Scientist: The target is a Bacteroidota protein annotated as bacteriocin-protection, YdeI or OmpD-associated.

Target sequence: MDYIVKNEKLVIQHIPGNGAWTYQLIIPNTKDIKGKWGELKVSGTIDDYEIKHKNLGPMKNSDKKMALNSDIRKSINKSGGDVVSVTLFLEKQNKINDTDEILECFRDAEVLEIFDKIDKSEQKLILMNIKKVATEDQKTEKILKAIVKLEKLKT

Starting minibinder: SRARRRAARRLVRIARRRFGNLINFVQDKIESGDPSADVRARLEAQIRALRAEERRTIARVREVLGA

Here is the predicted structure of the unmutated complex.
């Protein structure tokens, strides 16, 4: 069990005008935890309210945050300024880095051997072009195009 | 085409995982927050757009690799 806080007393923060997250907790000692949006999942309890598979907000250079919506606040009968007892563990994520993930696609497509044989500068360019795109559909498109290109080089 | 079918299955799995993470994050903003009606509508539109993008991405994989 990889606890980030256990029976920690935290004060509910109330920040009017903060979009969806006007009530939140700041989770201590989480500044250095790395992760992108959707990658940091926690489970545990806030007082007696069960938290399962919930996101921490990825705050750059500060401790991470967690929303405390009206359903939670009503269930525990607390609001901004109140103290809650918080137990959370960070769920383990099996993550392959982006490059390894691309190379596994090439292996499955049986183009990894030819990829390893082409010029090193071309290898780097292919990988960089896949990794630099902003959206998941563009990334997939670049991987598909790379596979088709590499298939043609095999013949 | 066995290689293409294998690659297609991997790419679909990757797409479902990555879009799933993004969608779950937006859902959690709605569920764990107190969004106004306007903020909720925007977040729900984001979810619909991500699901549409996921479907298009998977369809594209199958189109190119024939799976």

All structures and outcomes here are computed predictions, not measurements.

In the first trial, does Ser32Glu/Val39Leu/Gln46Arg enhance binding to the target?

Colleague: Yes, it enhances predicted binding and becomes the incumbent. Binder residue 32 trades a backbone hydrogen bond with target Asn69 for packing against target Lys54 and Asn55, with hydrogen bonds to the latter. The longer Leu39 reaches target Gly19 and Ala20, while binder residue 46 makes no lasting contact either way. No single change can take the credit.

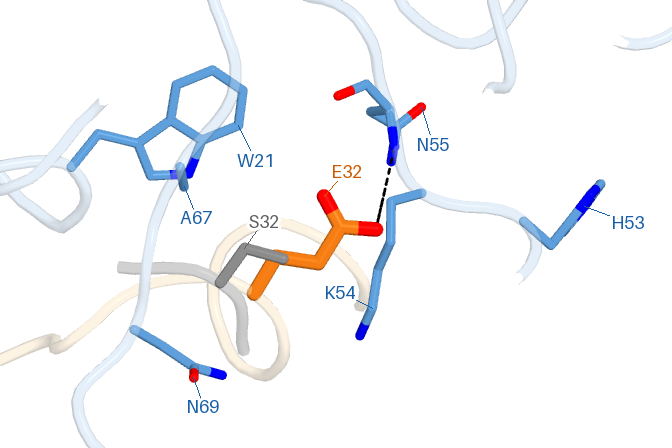
Ser32Glu near target Lys54, Asn55 and Asn69, with the old side chain gray, the new one orange and target residues blue. Dashes in these pictures mark polar contacts in a single prediction; the text goes by what most predictions agree on, which may be fewer bonds.

Scientist: Does Arg4His/Glu32Gly/Leu39Glu/Arg60Lys strengthen binding?

Colleague: No, predicted binding gets weaker. Gly32 gives up the hold on target Lys54 and Asn55, and His4 replaces a salt bridge to target Glu151 with a hydrogen bond. Glu39 loses packing on target Ala20, while Lys60 preserves the bridge to target Glu141. Several losses could contribute.

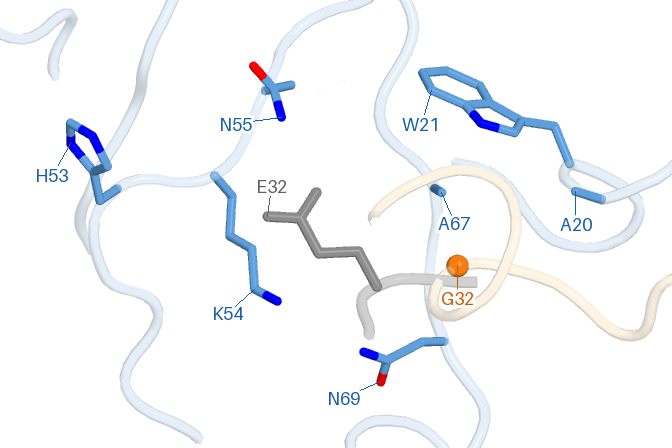
Glu32Gly beside target Lys54 and Asn55.

Scientist: Is it true that Phe25Gly binds more poorly than the incumbent?

Colleague: No, it is predicted to bind more strongly, and is carried forward. Phe25, in the binder's first helix, rests against target Trp37. Glycine instead hydrogen-bonds to that residue through its backbone, and binder Lys29 now packs there too. Removing the ring may let the helix settle differently.

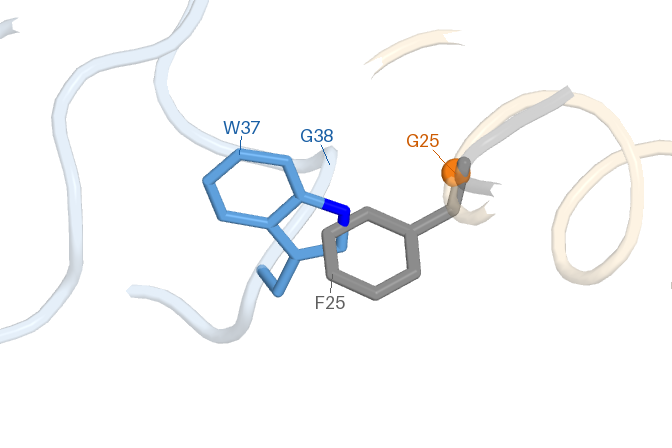
Phe25Gly beside target Trp37 and Gly38.

Scientist: Is binding diminished with Arg18Asn/Phe19Tyr/Glu54Met/Arg60Lys?

Colleague: No, modelled binding is enhanced, making this the incumbent. Asn18 exchanges salt bridges to target Asp98, Glu101 and Glu136 for a hydrogen bond to Glu136, and removes a positive charge near target Lys139. Tyr19 adds a hydrogen bond to the backbone of target Asp137. Lys60 adds packing to its bridge with target Glu141, and Met54 has no stable contact. Their contributions cannot be separated.

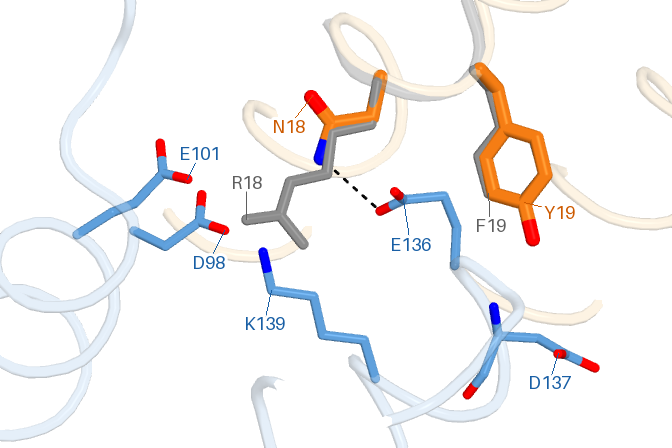
Arg18Asn/Phe19Tyr near target Glu136, Asp137 and Lys139.

Scientist: Does Tyr19Phe/Glu32Ala/Leu39Phe enhance binding?

Colleague: No, it greatly reduces predicted binding. Phe19 lacks the hydroxyl and loses the bond to target Asp137, while Ala32 loses the bonds to target Asn55. Phe39 still lies against target Ala20, so the missing polar contacts are plausible causes.

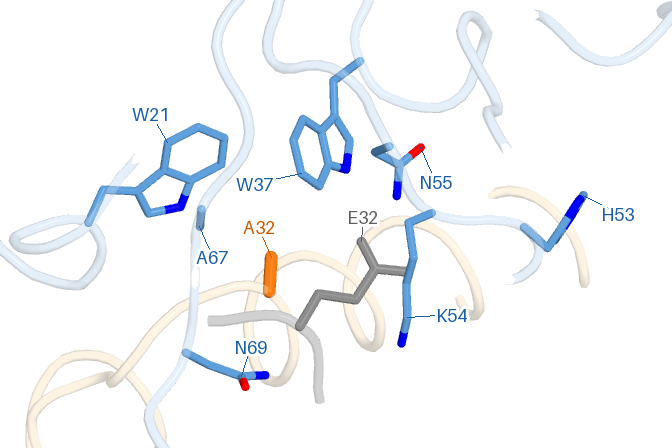
Glu32Ala near target Trp37, Lys54 and Asn55.

Scientist: Does Glu32Asn alone strengthen binding?

Colleague: No, computed binding weakens. Asn32 leaves target Lys54 and Asn55 for target Trp21, and binder Asp28 loses its salt bridge to target Lys41. Glutamate's reach and negative charge probably suit this lysine-bearing patch better.

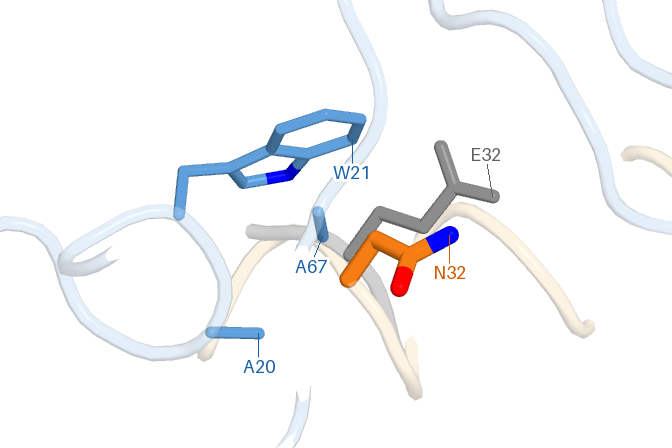
Glu32Asn near target Ala20 and Trp21, with the old binder laid onto the new pose.

Scientist: Would Gly25Gln bind more poorly than the incumbent?

Colleague: No, predicted binding is comparable, and glycine stays. Gln25 keeps the backbone hydrogen bond to target Trp37 and adds packing there, without evident benefit. A side chain can therefore fit here.

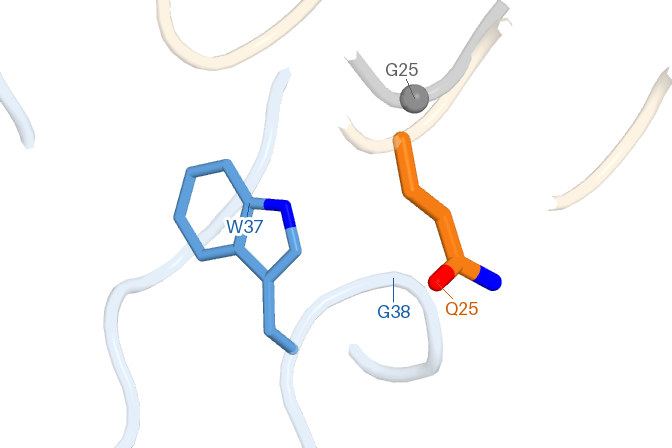
Gly25Gln beside target Trp37 and Gly38.

Scientist: Is binding diminished with Arg4Val?

Colleague: Yes, sharply, in the prediction. Near the start of the first helix, Arg4 forms a salt bridge with target Glu151, whereas the short, neutral valine finds no steady partner. New bridges from binder Arg6 and Lys60 do not compensate, suggesting that this particular charge pair matters.

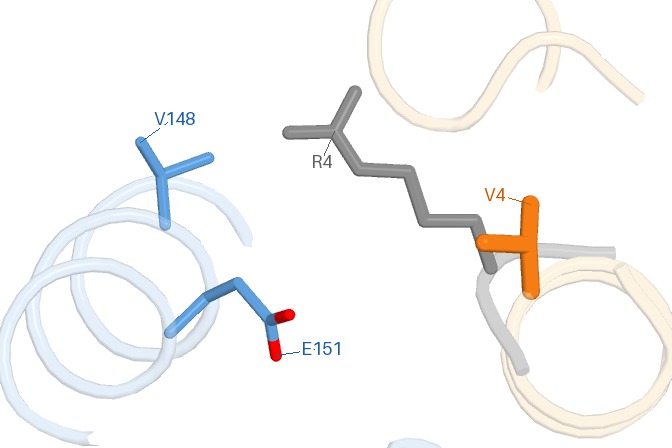
Arg4Val near target Val148 and Glu151.

Scientist: Does Ala15Val/Gly25Lys/Glu53Ser enhance binding?

Colleague: No, modelled binding is essentially unaltered, so the incumbent stands. Val15 gains contact with target Thr140, and Lys25 lies against target Trp37 and Gly38 while keeping the backbone bond. Ser53 removes a like charge beside target Asp137, but also most of the contact. These effects may cancel, or each may be small.

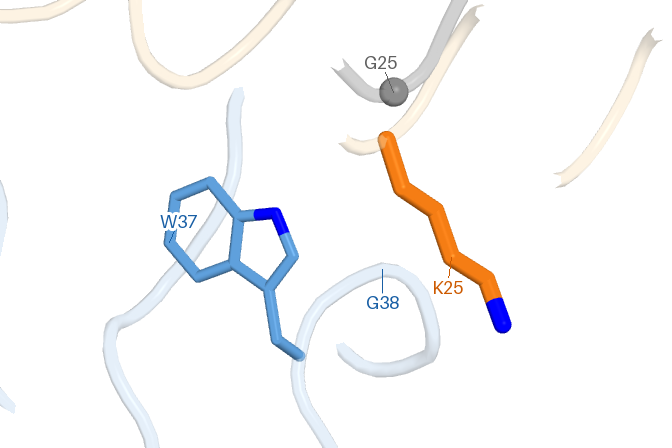
Gly25Lys beside target Trp37 and Gly38.

Scientist: Does Ala7Thr/Gly33Phe/Asp34Glu strengthen binding?

Colleague: No, it is predicted to get much weaker. In the binder's loop, Asp34 hydrogen-bonds to target Ala20 and Ser70 and pairs with target Arg73. Glu34 loses all of this despite having the same charge. Phe33 meets target Trp37, and Thr7 trades packing on target Asp108 for a bond to the backbone of target Ala109. The longer acid or the loss of flexible glycine may displace the loop.

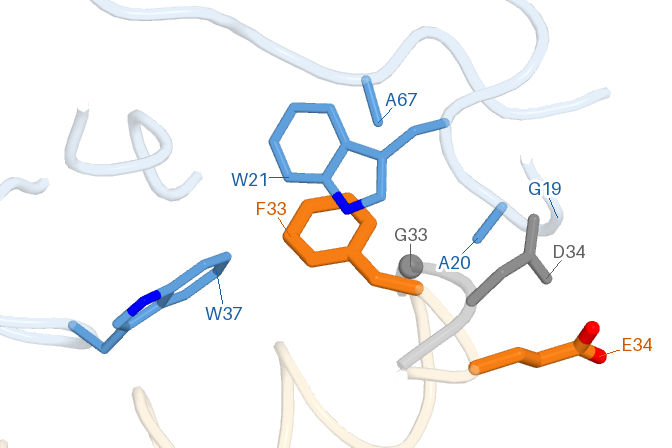
Gly33Phe/Asp34Glu near target Gly19, Ala20 and Trp37, with the old binder laid onto the new pose.

Scientist: Does Glu32Ile bind more poorly than the incumbent?

Colleague: Yes, that is the prediction. Ile32 only grazes target Ala20 and Trp21, and its nonpolar side chain cannot replace glutamate's hydrogen bonds to target Asn55. Backbone bonds from binder Gly25 and Glu31 disappear too.

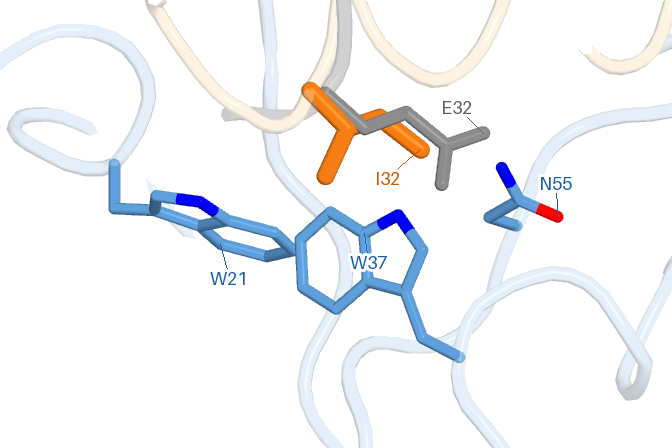
Glu32Ile near target Trp21, Trp37 and Asn55, with the old binder laid onto the new pose.

Scientist: Is binding diminished with Arg4Leu/Arg6Lys/Ala7Lys/Thr57His?

Colleague: Yes, predicted binding is greatly diminished. Leu4 loses the bridge to target Glu151, and Lys6, though still positive, loses the bridge to target Glu110 and the hydrogen bond to target Asp108. Lys7 retains packing only on target Ala109, and His57 loosens from target Thr140. The damage fits the Arg4Val result, though any of these changes could contribute.

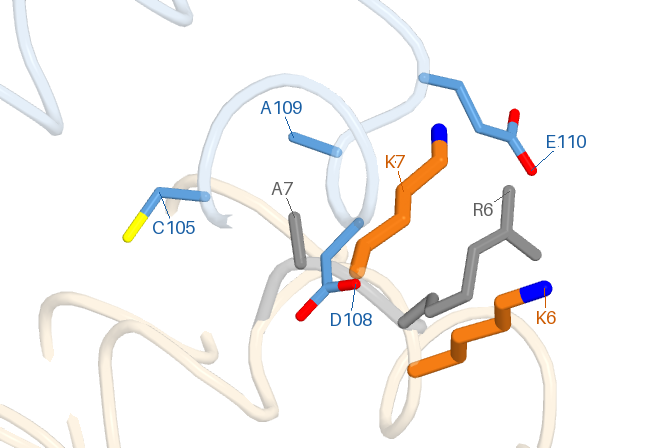
Arg6Lys/Ala7Lys near target Asp108, Ala109 and Glu110.

Scientist: Does Ala3Lys/Asn18Trp/Thr57Val/Lys60Leu enhance binding?

Colleague: No, computed binding falls steeply. Lys3 loses alanine's fit against target Ala109 and Glu110. Trp18 abandons target Glu136 to lean on target Lys139, and Leu60 cannot pair with target Glu141. Val57 still touches target Thr140. The blame cannot be assigned to one change.

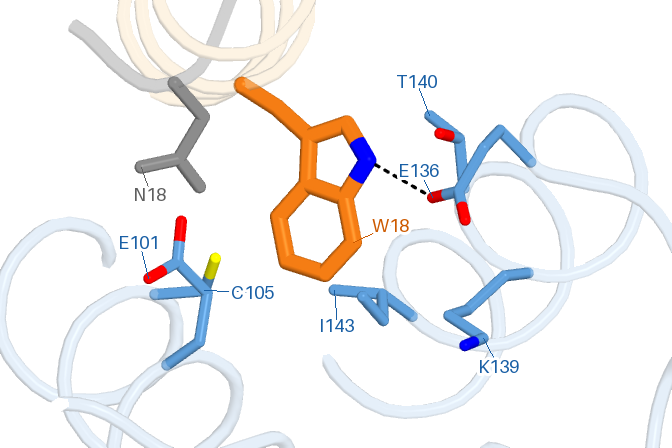
Asn18Trp near target Glu136 and Lys139.

Scientist: Does Asn18Arg/Gly25Tyr/Glu32Asn strengthen binding?

Colleague: No, it is expected to be far weaker. Arg18 regains its salt bridges but again sits near the positive target Lys139. Tyr25 packs against target Trp21, Trp37 and Asn55 without the backbone bond, and Asn32 bonds to target Lys54 and Asn69 instead of Asn55. Glu32Asn is already unfavorable alone, and the others may deepen the loss.

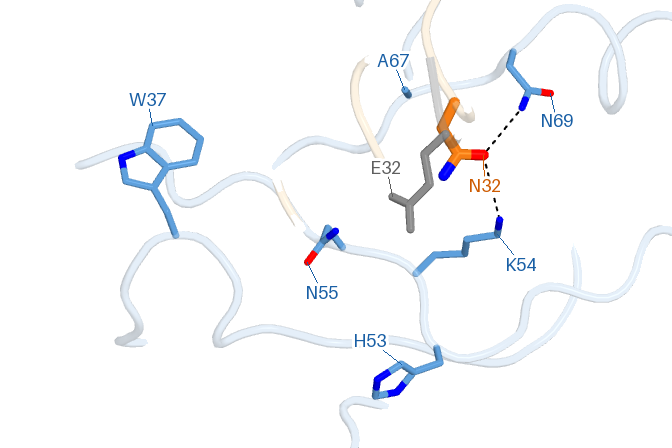
Glu32Asn near target Lys54, Asn55 and Asn69.

Scientist: Is it true that Asp28Asn/Glu32Asp/Lys60Met binds more poorly than the incumbent?

Colleague: Yes, according to the prediction. Neutral Asn28 loses target Lys41 and Asn55, bonding instead to the backbone of target His53. Asp32 keeps the charge but only brushes target Lys54 and Asn55, suggesting that length matters. Met60 packs against target Thr140, Glu141 and Leu144 but forfeits the salt bridge.

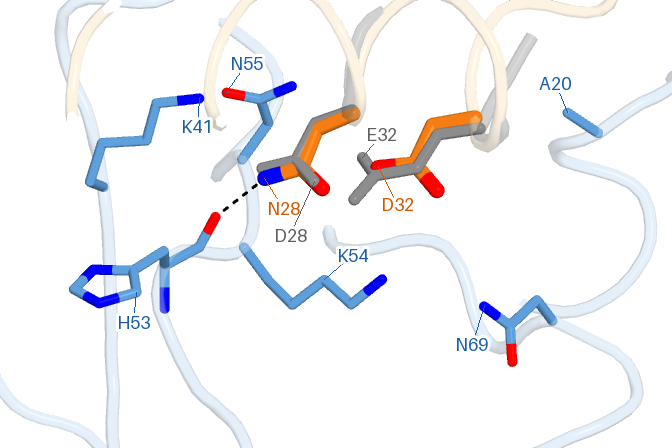
Asp28Asn/Glu32Asp near target Lys41, His53 and Asn55, with the old binder laid onto the new pose.

Scientist: Is binding diminished with Leu39Tyr?

Colleague: No, predicted binding is about the same, and leucine stays. Either side chain, on the binder's second helix, rests on target Ala20, so the ring appears to add little.

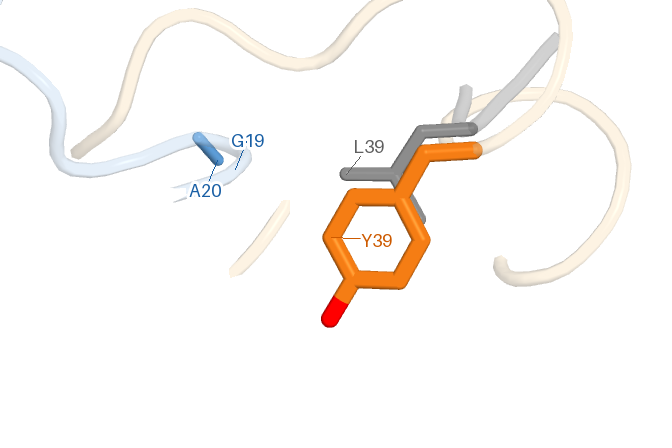
Leu39Tyr beside target Gly19 and Ala20.

Scientist: Which design is best overall?

Colleague: The one carrying Arg18Asn/Phe19Tyr/Phe25Gly/Ser32Glu/Val39Leu/Gln46Arg/Glu54Met/Arg60Lys. It is predicted to bind far better than the start, with a confidently modelled interface.

Final sequence: SRARRRAARRLVRIARRNYGNLINGVQDKIEEGDPSADLRARLEARIRALRAEMRRTIAKVREVLGA

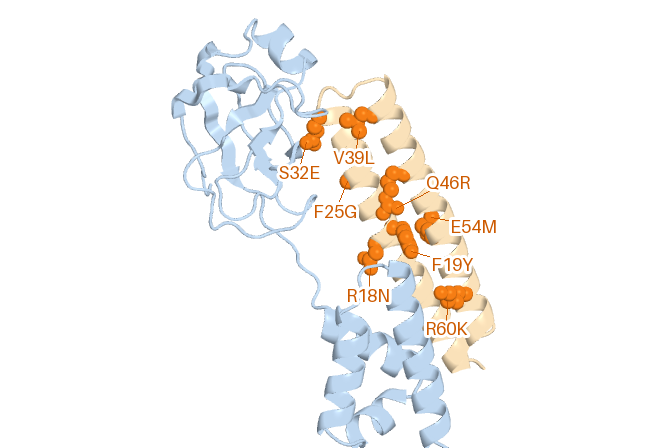
The final complex, with the target pale blue, the binder pale orange and side chains that differ from the start as orange spheres.

Scientist: What does this target want from a binder?

Colleague: The predictions favor positive side chains along the target's acidic helices, most clearly binder Arg4 against target Glu151. Binder Arg6, Arg10, Arg17 and Lys60 also form salt bridges, while Leu11, Val64 and Leu65 supply nonpolar packing. Against target Lys54 and Asn55, the predictions favor glutamate at binder position 32, since every variant replacing it fares worse. At binder position 25, glycine, glutamine and lysine all preserve the backbone bond to target Trp37, which the aromatic residues tried lack.

Evidence from combined changes is less certain, but supports small residues at binder positions 3 and 7, hydrogen-bonding Asn18 and Tyr19, acidic Asp28 and an intact Gly33–Asp34 loop. Binder position 39 accepts leucine or tyrosine. The predictions argue against trading salt bridges and hydrogen bonds for nonpolar bulk, and against assuming that side chains of equal charge are interchangeable.